Side-chain swaps in a minibinder against an archaeal SCP2 domain

The target was an SCP2 domain-containing protein from a Candidatus Bathyarchaeota archaeon, and the binder was a helical miniprotein of 67 residues.

Target sequence: MTNDIHKFAQEIRAEAEKAIKIELSKMPFLELGLRIFMPLTINIVADQQAVSLTFLKDGNVQLDEHVSANPDIVIQADFETLKSLYHTRDRNHFAQAEKDGKIKITSHSWKGQQGETRIRELFSS

Starting binder: SEEVRRIDREIRRLIRRLRREFPSPEADDIAAIFEEVFEQTPDNAEIRRILLRLLEDALEYFERRAR

The site on the target comprised helical residues Phe29, Leu32, Arg35, Ile36, Phe37, Trp110, Gln113 and Gln114, with loop residues Met38, Lys57, His108 and Ser109. The binder faced it with its second and third helices.

All structures and outcomes here were computed, and none was checked by experiment. Each variant was built from, and compared with, the best design so far, called the template. Swaps were always in the binder, and target residues are identified as such.

1. The first variant combined Leu54 to Ile, Ala58 to Val and Tyr61 to Thr. Leu54 had rested on target Phe37, Ala58 on target Trp110, and Tyr61 on target Ser109, Trp110 and Gln113. The model suggested that these swaps left affinity far lower than before. No reliable pose emerged. All three new residues were beta-branched, which may have strained the third helix.

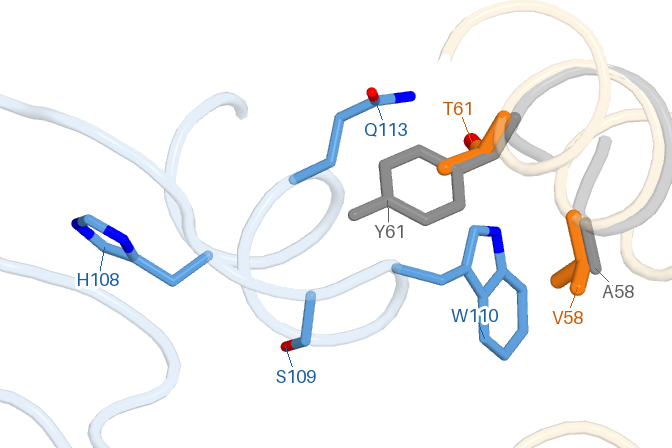
Tyr61 to Thr and Ala58 to Val, laid onto the earlier pose by target Ser109, Trp110 and Gln113, with old side chains gray, new ones orange and target residues blue. Each close-up shows one of several predicted models, with close polar atoms joined by dashes; the text follows the consensus of the predictions, so the two can differ.

2. Ile30 to Glu and Ala58 to Gly changed two residues that lay against target Trp110. The variant was predicted to bind much less strongly than the template. Its placement was uncertain. A charge and a missing methyl group probably deprived the tryptophan of nonpolar cover, and glycine can also loosen a helix.

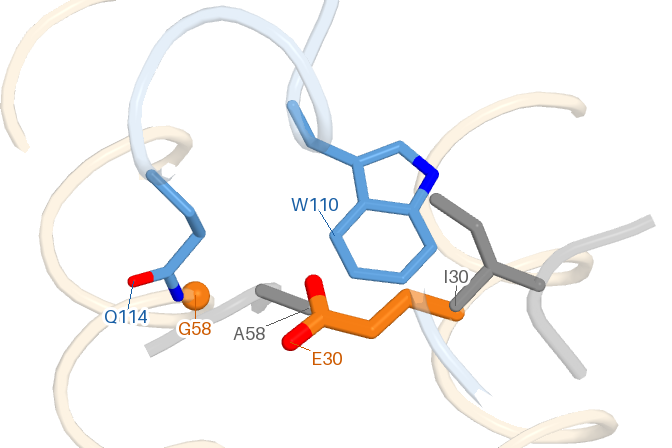
Ile30 to Glu and Ala58 to Gly, with target Trp110 and Gln114.

3. Ile33 to Asp replaced a contact with target Ile36, and Gln40 to Asp replaced a hydrogen-bond partner of target Arg35. Together they were a large predicted gain for binding. Asp33 formed a salt bridge with target Lys57, and Asp40 formed one with target Arg35. Matching these positive charges apparently outweighed losing the hydrogen bond from binder Arg64 to target Gln113, though neither swap was tried alone. This variant became the template.

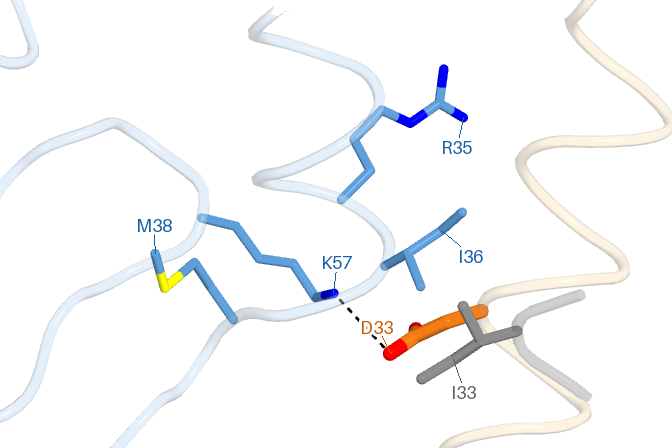
Ile33 to Asp, with target Arg35, Ile36, Met38 and Lys57.

4. Next came Asp57 to Glu, Tyr61 to Phe and Arg65 to Gln. Asp57 had hydrogen-bonded to target Trp110 and Gln114, Tyr61 had lain on target Ser109 and Trp110, and Arg65 had grazed target His108. Modelled affinity ended up lower than before. Phe61 kept the ring contacts and added target Gln113, while Gln65 made no lasting contact. Glu57 lost the hydrogen bonds, perhaps because its extra methylene misplaced the carboxylate.

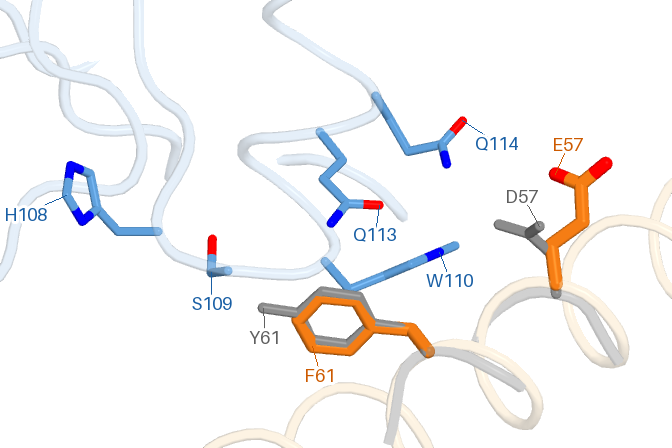
Tyr61 to Phe and Asp57 to Glu, with target Ser109, Trp110, Gln113 and Gln114.

5. Phe34 to Tyr, Ile47 to Tyr and Tyr61 to Asn spanned the interface. Phe34 had touched target Ile36 and Trp110, Ile47 target Phe29, and Tyr61 target Ser109 and Trp110. Predicted binding was much weaker than the template's. With no dependable pose, the added hydroxyl at 34, the bulk at 47 and the lost ring at 61 all remained possible causes.

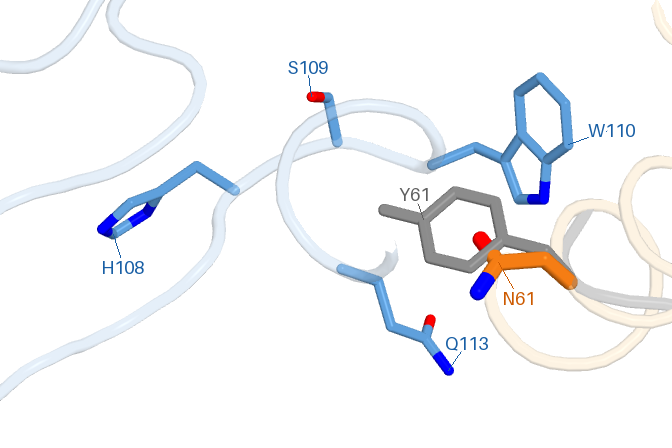
Tyr61 to Asn, laid onto the earlier pose by target His108, Ser109, Trp110 and Gln113.

6. Ile30 to Glu was paired with Phe34 to Tyr. Both original residues had touched target Trp110, and Phe34 also target Ile36. The pair was a large computed loss for binding. These contacts survived, and Glu30 even reached target Lys111, so the contacts alone did not explain the result. Placing polar groups against a hydrophobic surface may have carried a cost in shedding water.

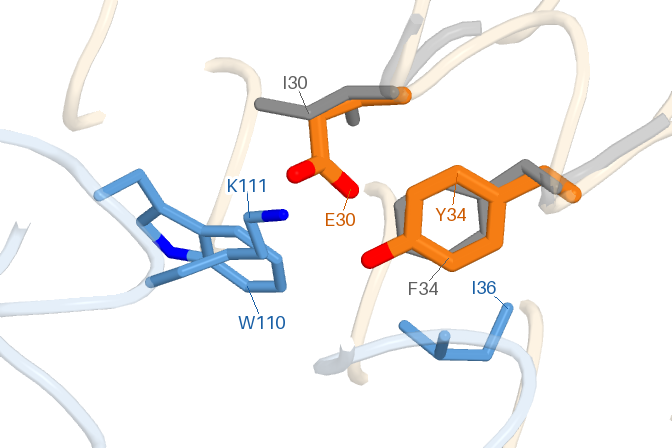
Phe34 to Tyr and Ile30 to Glu, with target Ile36, Trp110 and Lys111.

7. This variant carried Phe34 to Ser, Asp40 to Thr and Leu51 to Lys. Phe34 had bridged target Ile36 and Trp110, Asp40 had paired with target Arg35, and Leu51 had brushed target Leu32 and Ile36. The model put affinity far below its previous level. It could not place the binder with confidence, plausibly because a ring and a salt bridge were removed while a charge arrived beside nonpolar residues.

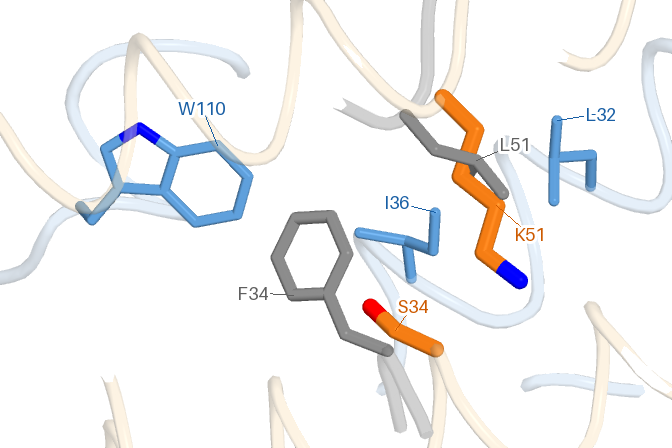
Phe34 to Ser and Leu51 to Lys, with target Leu32, Ile36 and Trp110.

8. Val37 to Thr altered a residue nestled among target Leu32, Arg35 and Ile36, and Asp57 to Ile altered the hydrogen-bond partner of target Trp110 and Gln114. The variant was expected to bind less strongly than the template. Thr37 lost target Leu32, Ile57 could not hydrogen-bond, and binder Glu36 lost its salt bridge to target Arg35. New packing by binder Ile50 and Leu51 apparently did not compensate.

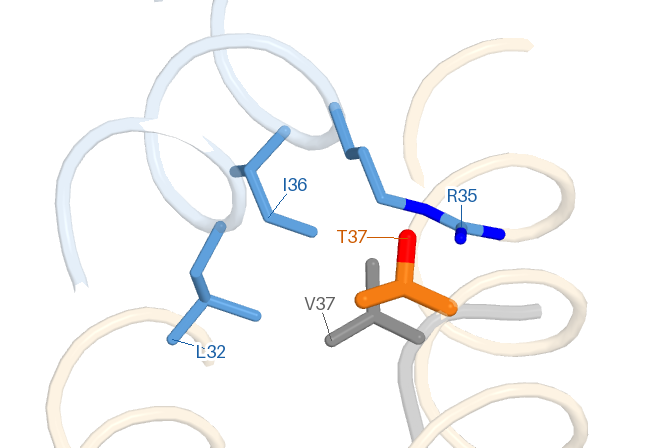
Val37 to Thr, with target Leu32, Arg35 and Ile36.

9. Asp33 to Gln changed the partner of target Lys57, while Val37 to Ile enlarged the residue against target Leu32, Arg35 and Ile36. The combination was a large predicted loss. Ile37 kept those contacts and binder Leu54 gained others, but neutral Gln33 only skimmed the target. The missing salt bridge was the likelier cause, although crowding at 37 could not be excluded.

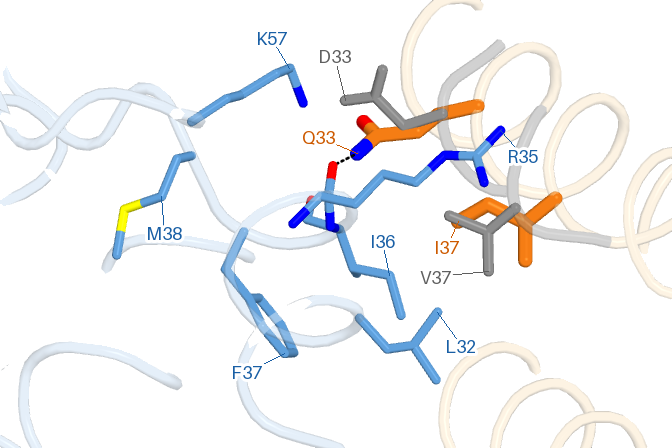
Val37 to Ile and Asp33 to Gln, with target Leu32, Arg35, Ile36 and Lys57.

10. Glu26 to Ala accompanied Phe34 to Tyr. Glu26 had lain against target Ser109 and hydrogen-bonded to the backbone of target Trp110, while Phe34 had touched target Ile36 and Trp110. The model suggested that affinity fell far below where it had been. No convincing pose was found. Alanine could not supply that hydrogen bond, but Tyr34, already seen in other weak variants, may have shared the blame.

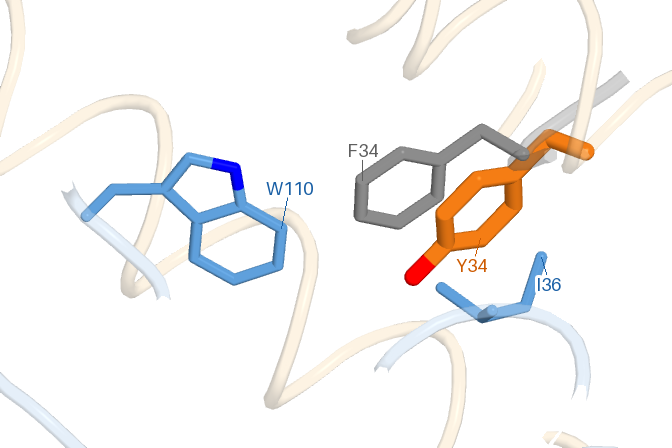
Phe34 to Tyr, with target Ile36 and Trp110.

11. Glu26 to Ala was then combined with Ala58 to Arg, changing the residues that met the backbone of target Trp110 and packed against it, respectively. The variant was predicted to bind far more weakly than the template. Its pose was unresolved. Besides the lost hydrogen bond, a long, charged arginine probably fitted poorly where a methyl group had sat.

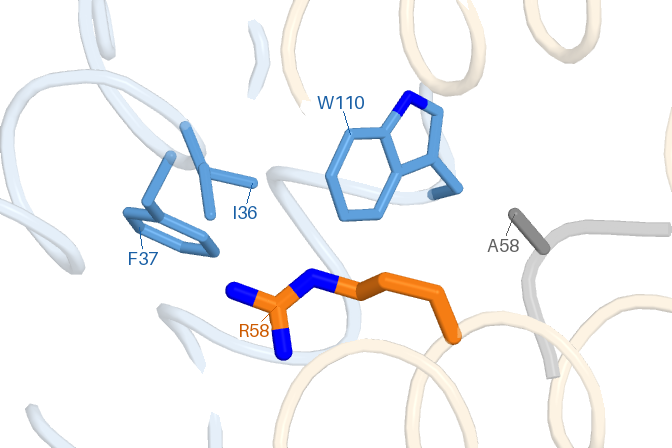
Ala58 to Arg, with target Ile36, Phe37 and Trp110.

12. Val37 to Met and Ala58 to Met lengthened the residues facing target Leu32, Arg35 and Ile36 and target Trp110, respectively. This was a large loss for modelled binding. Met58 still touched the tryptophan, but Met37 lost target Arg35, and binder Glu26 slipped off target Ser109. The extra bulk may have disturbed the close approach of the helices.

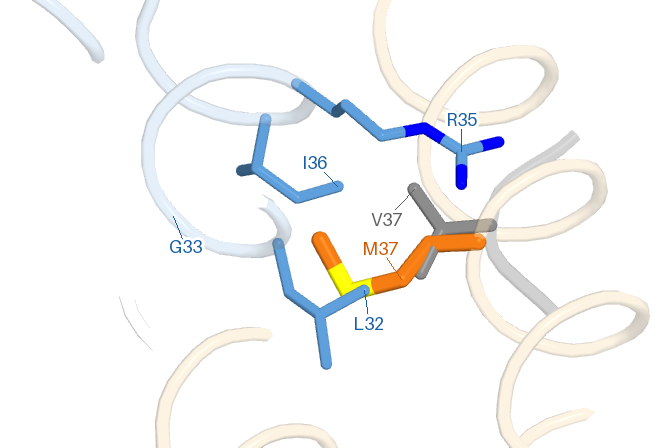
Val37 to Met, with target Leu32, Gly33, Arg35 and Ile36.

13. Ile30 to Trp, Asp40 to Trp and Asp57 to Tyr introduced aromatic rings. Ile30 had covered target Trp110, Asp40 had paired with target Arg35, and Asp57 had hydrogen-bonded to target Trp110 and Gln114. Computed affinity came out far lower than before. The model settled on no trustworthy pose, perhaps because the rings both crowded the interface and displaced polar bonds.

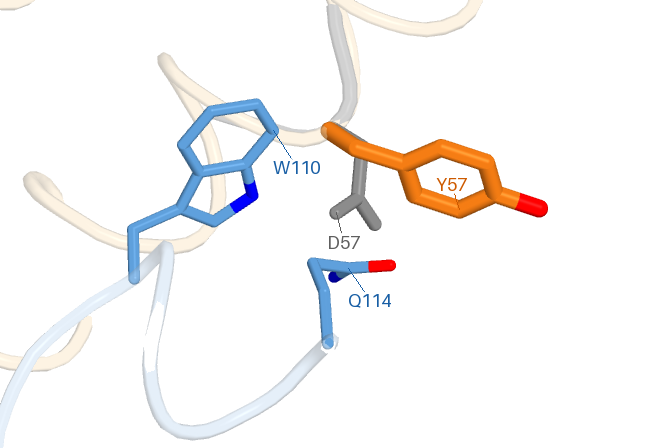
Asp57 to Tyr, laid onto the earlier pose by target Trp110 and Gln114.

14. Leu52 to Val, Leu54 to Asn and Asp57 to Ser all lay in the third helix. Leu52 had made no lasting target contact, Leu54 had rested on target Phe37, and Asp57 had hydrogen-bonded to target Trp110 and Gln114. The variant was predicted to bind more strongly than the template. Val52 stayed clear of the target, Asn54 packed against target Trp110, and Ser57 preserved the hydrogen bonds. Serine may have made them without the cost of burying a charge, but no swap could be credited alone. This variant became the template.

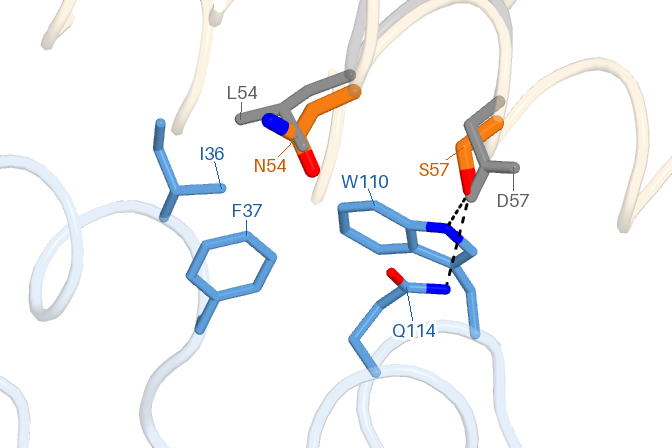
Asp57 to Ser and Leu54 to Asn, with target Ile36, Phe37, Trp110 and Gln114.

15. Glu36 to Phe replaced a salt-bridge partner of target Arg35, and Ala58 to Ser modified a contact with target Trp110. The pair was a large predicted loss for binding. Both new residues touched the same neighbours, but the salt bridge was gone. A ring was probably a poor substitute for the charge, and the serine hydroxyl may have suited the tryptophan badly.

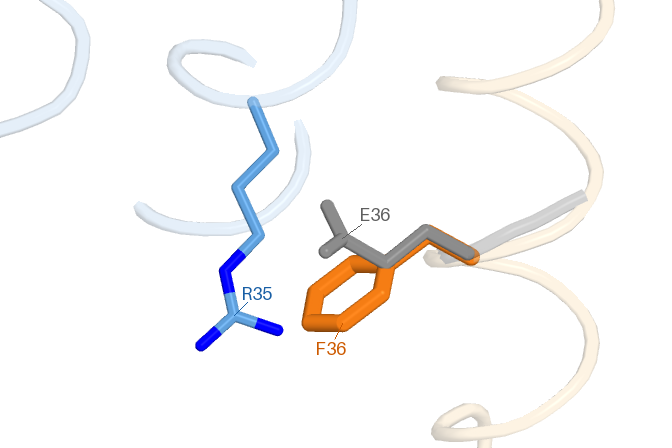
Glu36 to Phe, with target Arg35.

16. Glu26 to Lys, Glu36 to Tyr and Tyr61 to Phe followed. Glu26 had bonded to the backbone of target Trp110, Glu36 had paired with target Arg35, and Tyr61 had covered target Ser109, Trp110 and Gln113. The model indicated much lower affinity than before. Phe61 kept its contacts, but Lys26 merely grazed target His108. Tyr36 only leaned on target Arg35, and binder Asp40 lost its salt bridge there too, so the broken polar bonds were the likely cause.

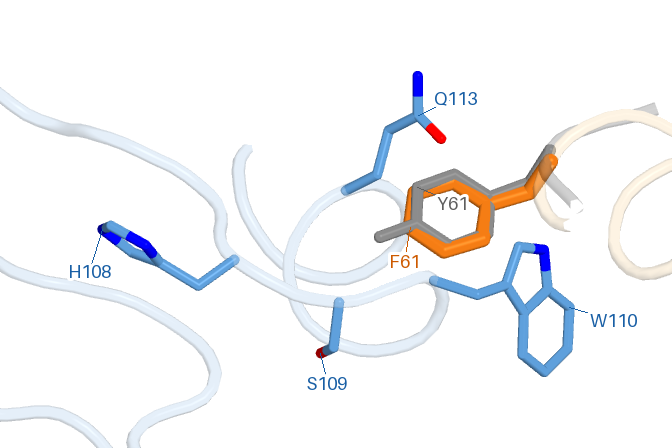
Tyr61 to Phe, with target His108, Ser109, Trp110 and Gln113.

17. Ile30 to Val, Phe34 to Leu and Glu36 to Asp shortened residues that had contacted target Trp110, target Ile36 and Trp110, and target Arg35, respectively. The variant was expected to bind about as strongly as the template, which was kept. Val30 still met the tryptophan, Leu34 touched only target Ile36, and Asp36 traded the salt bridge for a backbone hydrogen bond. Binder Val37 lost target Ile36. Retaining each residue's chemical character perhaps made these losses tolerable.

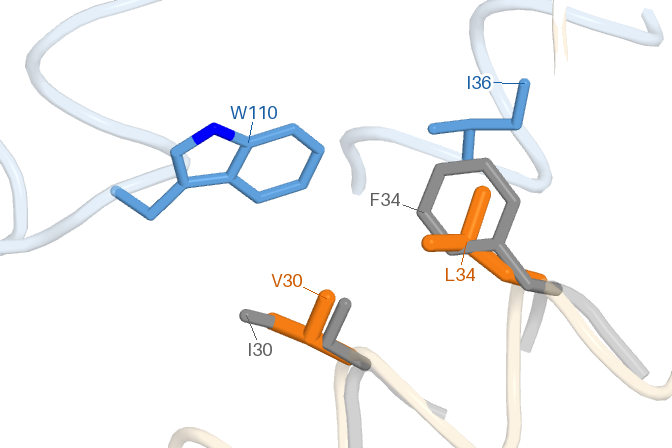
Phe34 to Leu and Ile30 to Val, with target Ile36 and Trp110.

18. Ile30 to Val and Glu36 to Asp were joined by Ile47 to Val, trimming residues that had met target Trp110, Arg35 and Phe29, respectively. The set was roughly binding-neutral in the model, and the template stayed. Val30 held its contact, while Asp36 made both a salt bridge and a backbone hydrogen bond with the arginine. Val47 left target Phe29 and only brushed target Leu32, suggesting that the Phe29 contact was dispensable here.

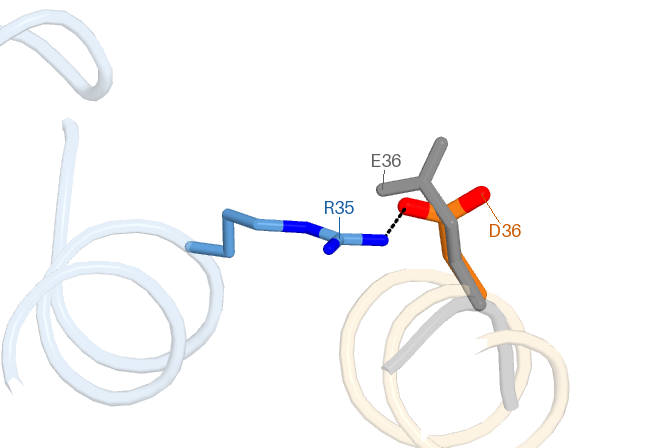
Glu36 to Asp, with target Arg35.

The best design overall was variant 14, predicted to bind far better than the starting binder and with a confidently modelled interface. It carried Ile33 to Asp, Gln40 to Asp, Leu52 to Val, Leu54 to Asn and Asp57 to Ser.

Final binder: SEEVRRIDREIRRLIRRLRREFPSPEADDIAADFEEVFEDTPDNAEIRRILVRNLESALEYFERRAR

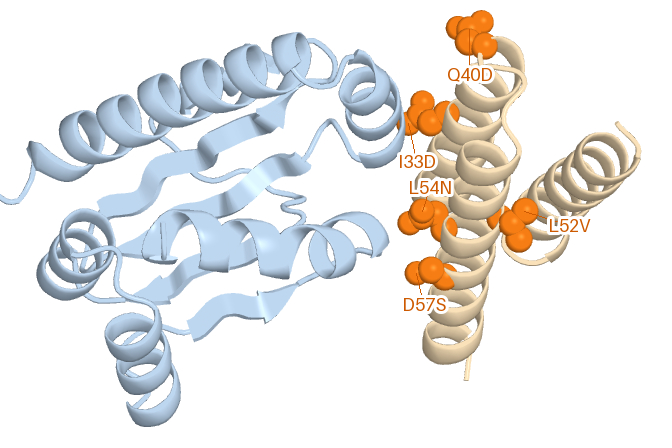
The final complex, with the target pale blue, the binder pale orange and side chains that differ from the start as orange spheres.

Because swaps always came in groups, the preferences at single positions are inferences. The predictions favored acidic binder residues opposite the target's positive charges: Asp33 for Lys57, and Asp40 with Glu or Asp at 36 for Arg35. Around target Trp110, they favored a compact nonpolar residue at 30 (Ile or Val), Ala58, a ring at 61 and Asn54, with Glu26 bonding to the backbone. Position 57 did best with a short hydrogen-bonding side chain reaching target Trp110 and Gln114, as serine provided. Phe or Leu at 34, together with Val37, suited the target's hydrophobic patch of Leu32 and Ile36.

The predictions disfavored variants that removed these acids, put Glu at 30 or Tyr or Ser at 34, lengthened residue 57, or replaced Val37 or Ala58. Overall, they favored snug, modestly sized side chains on the target's hydrophobic surface, with matching charges beside it.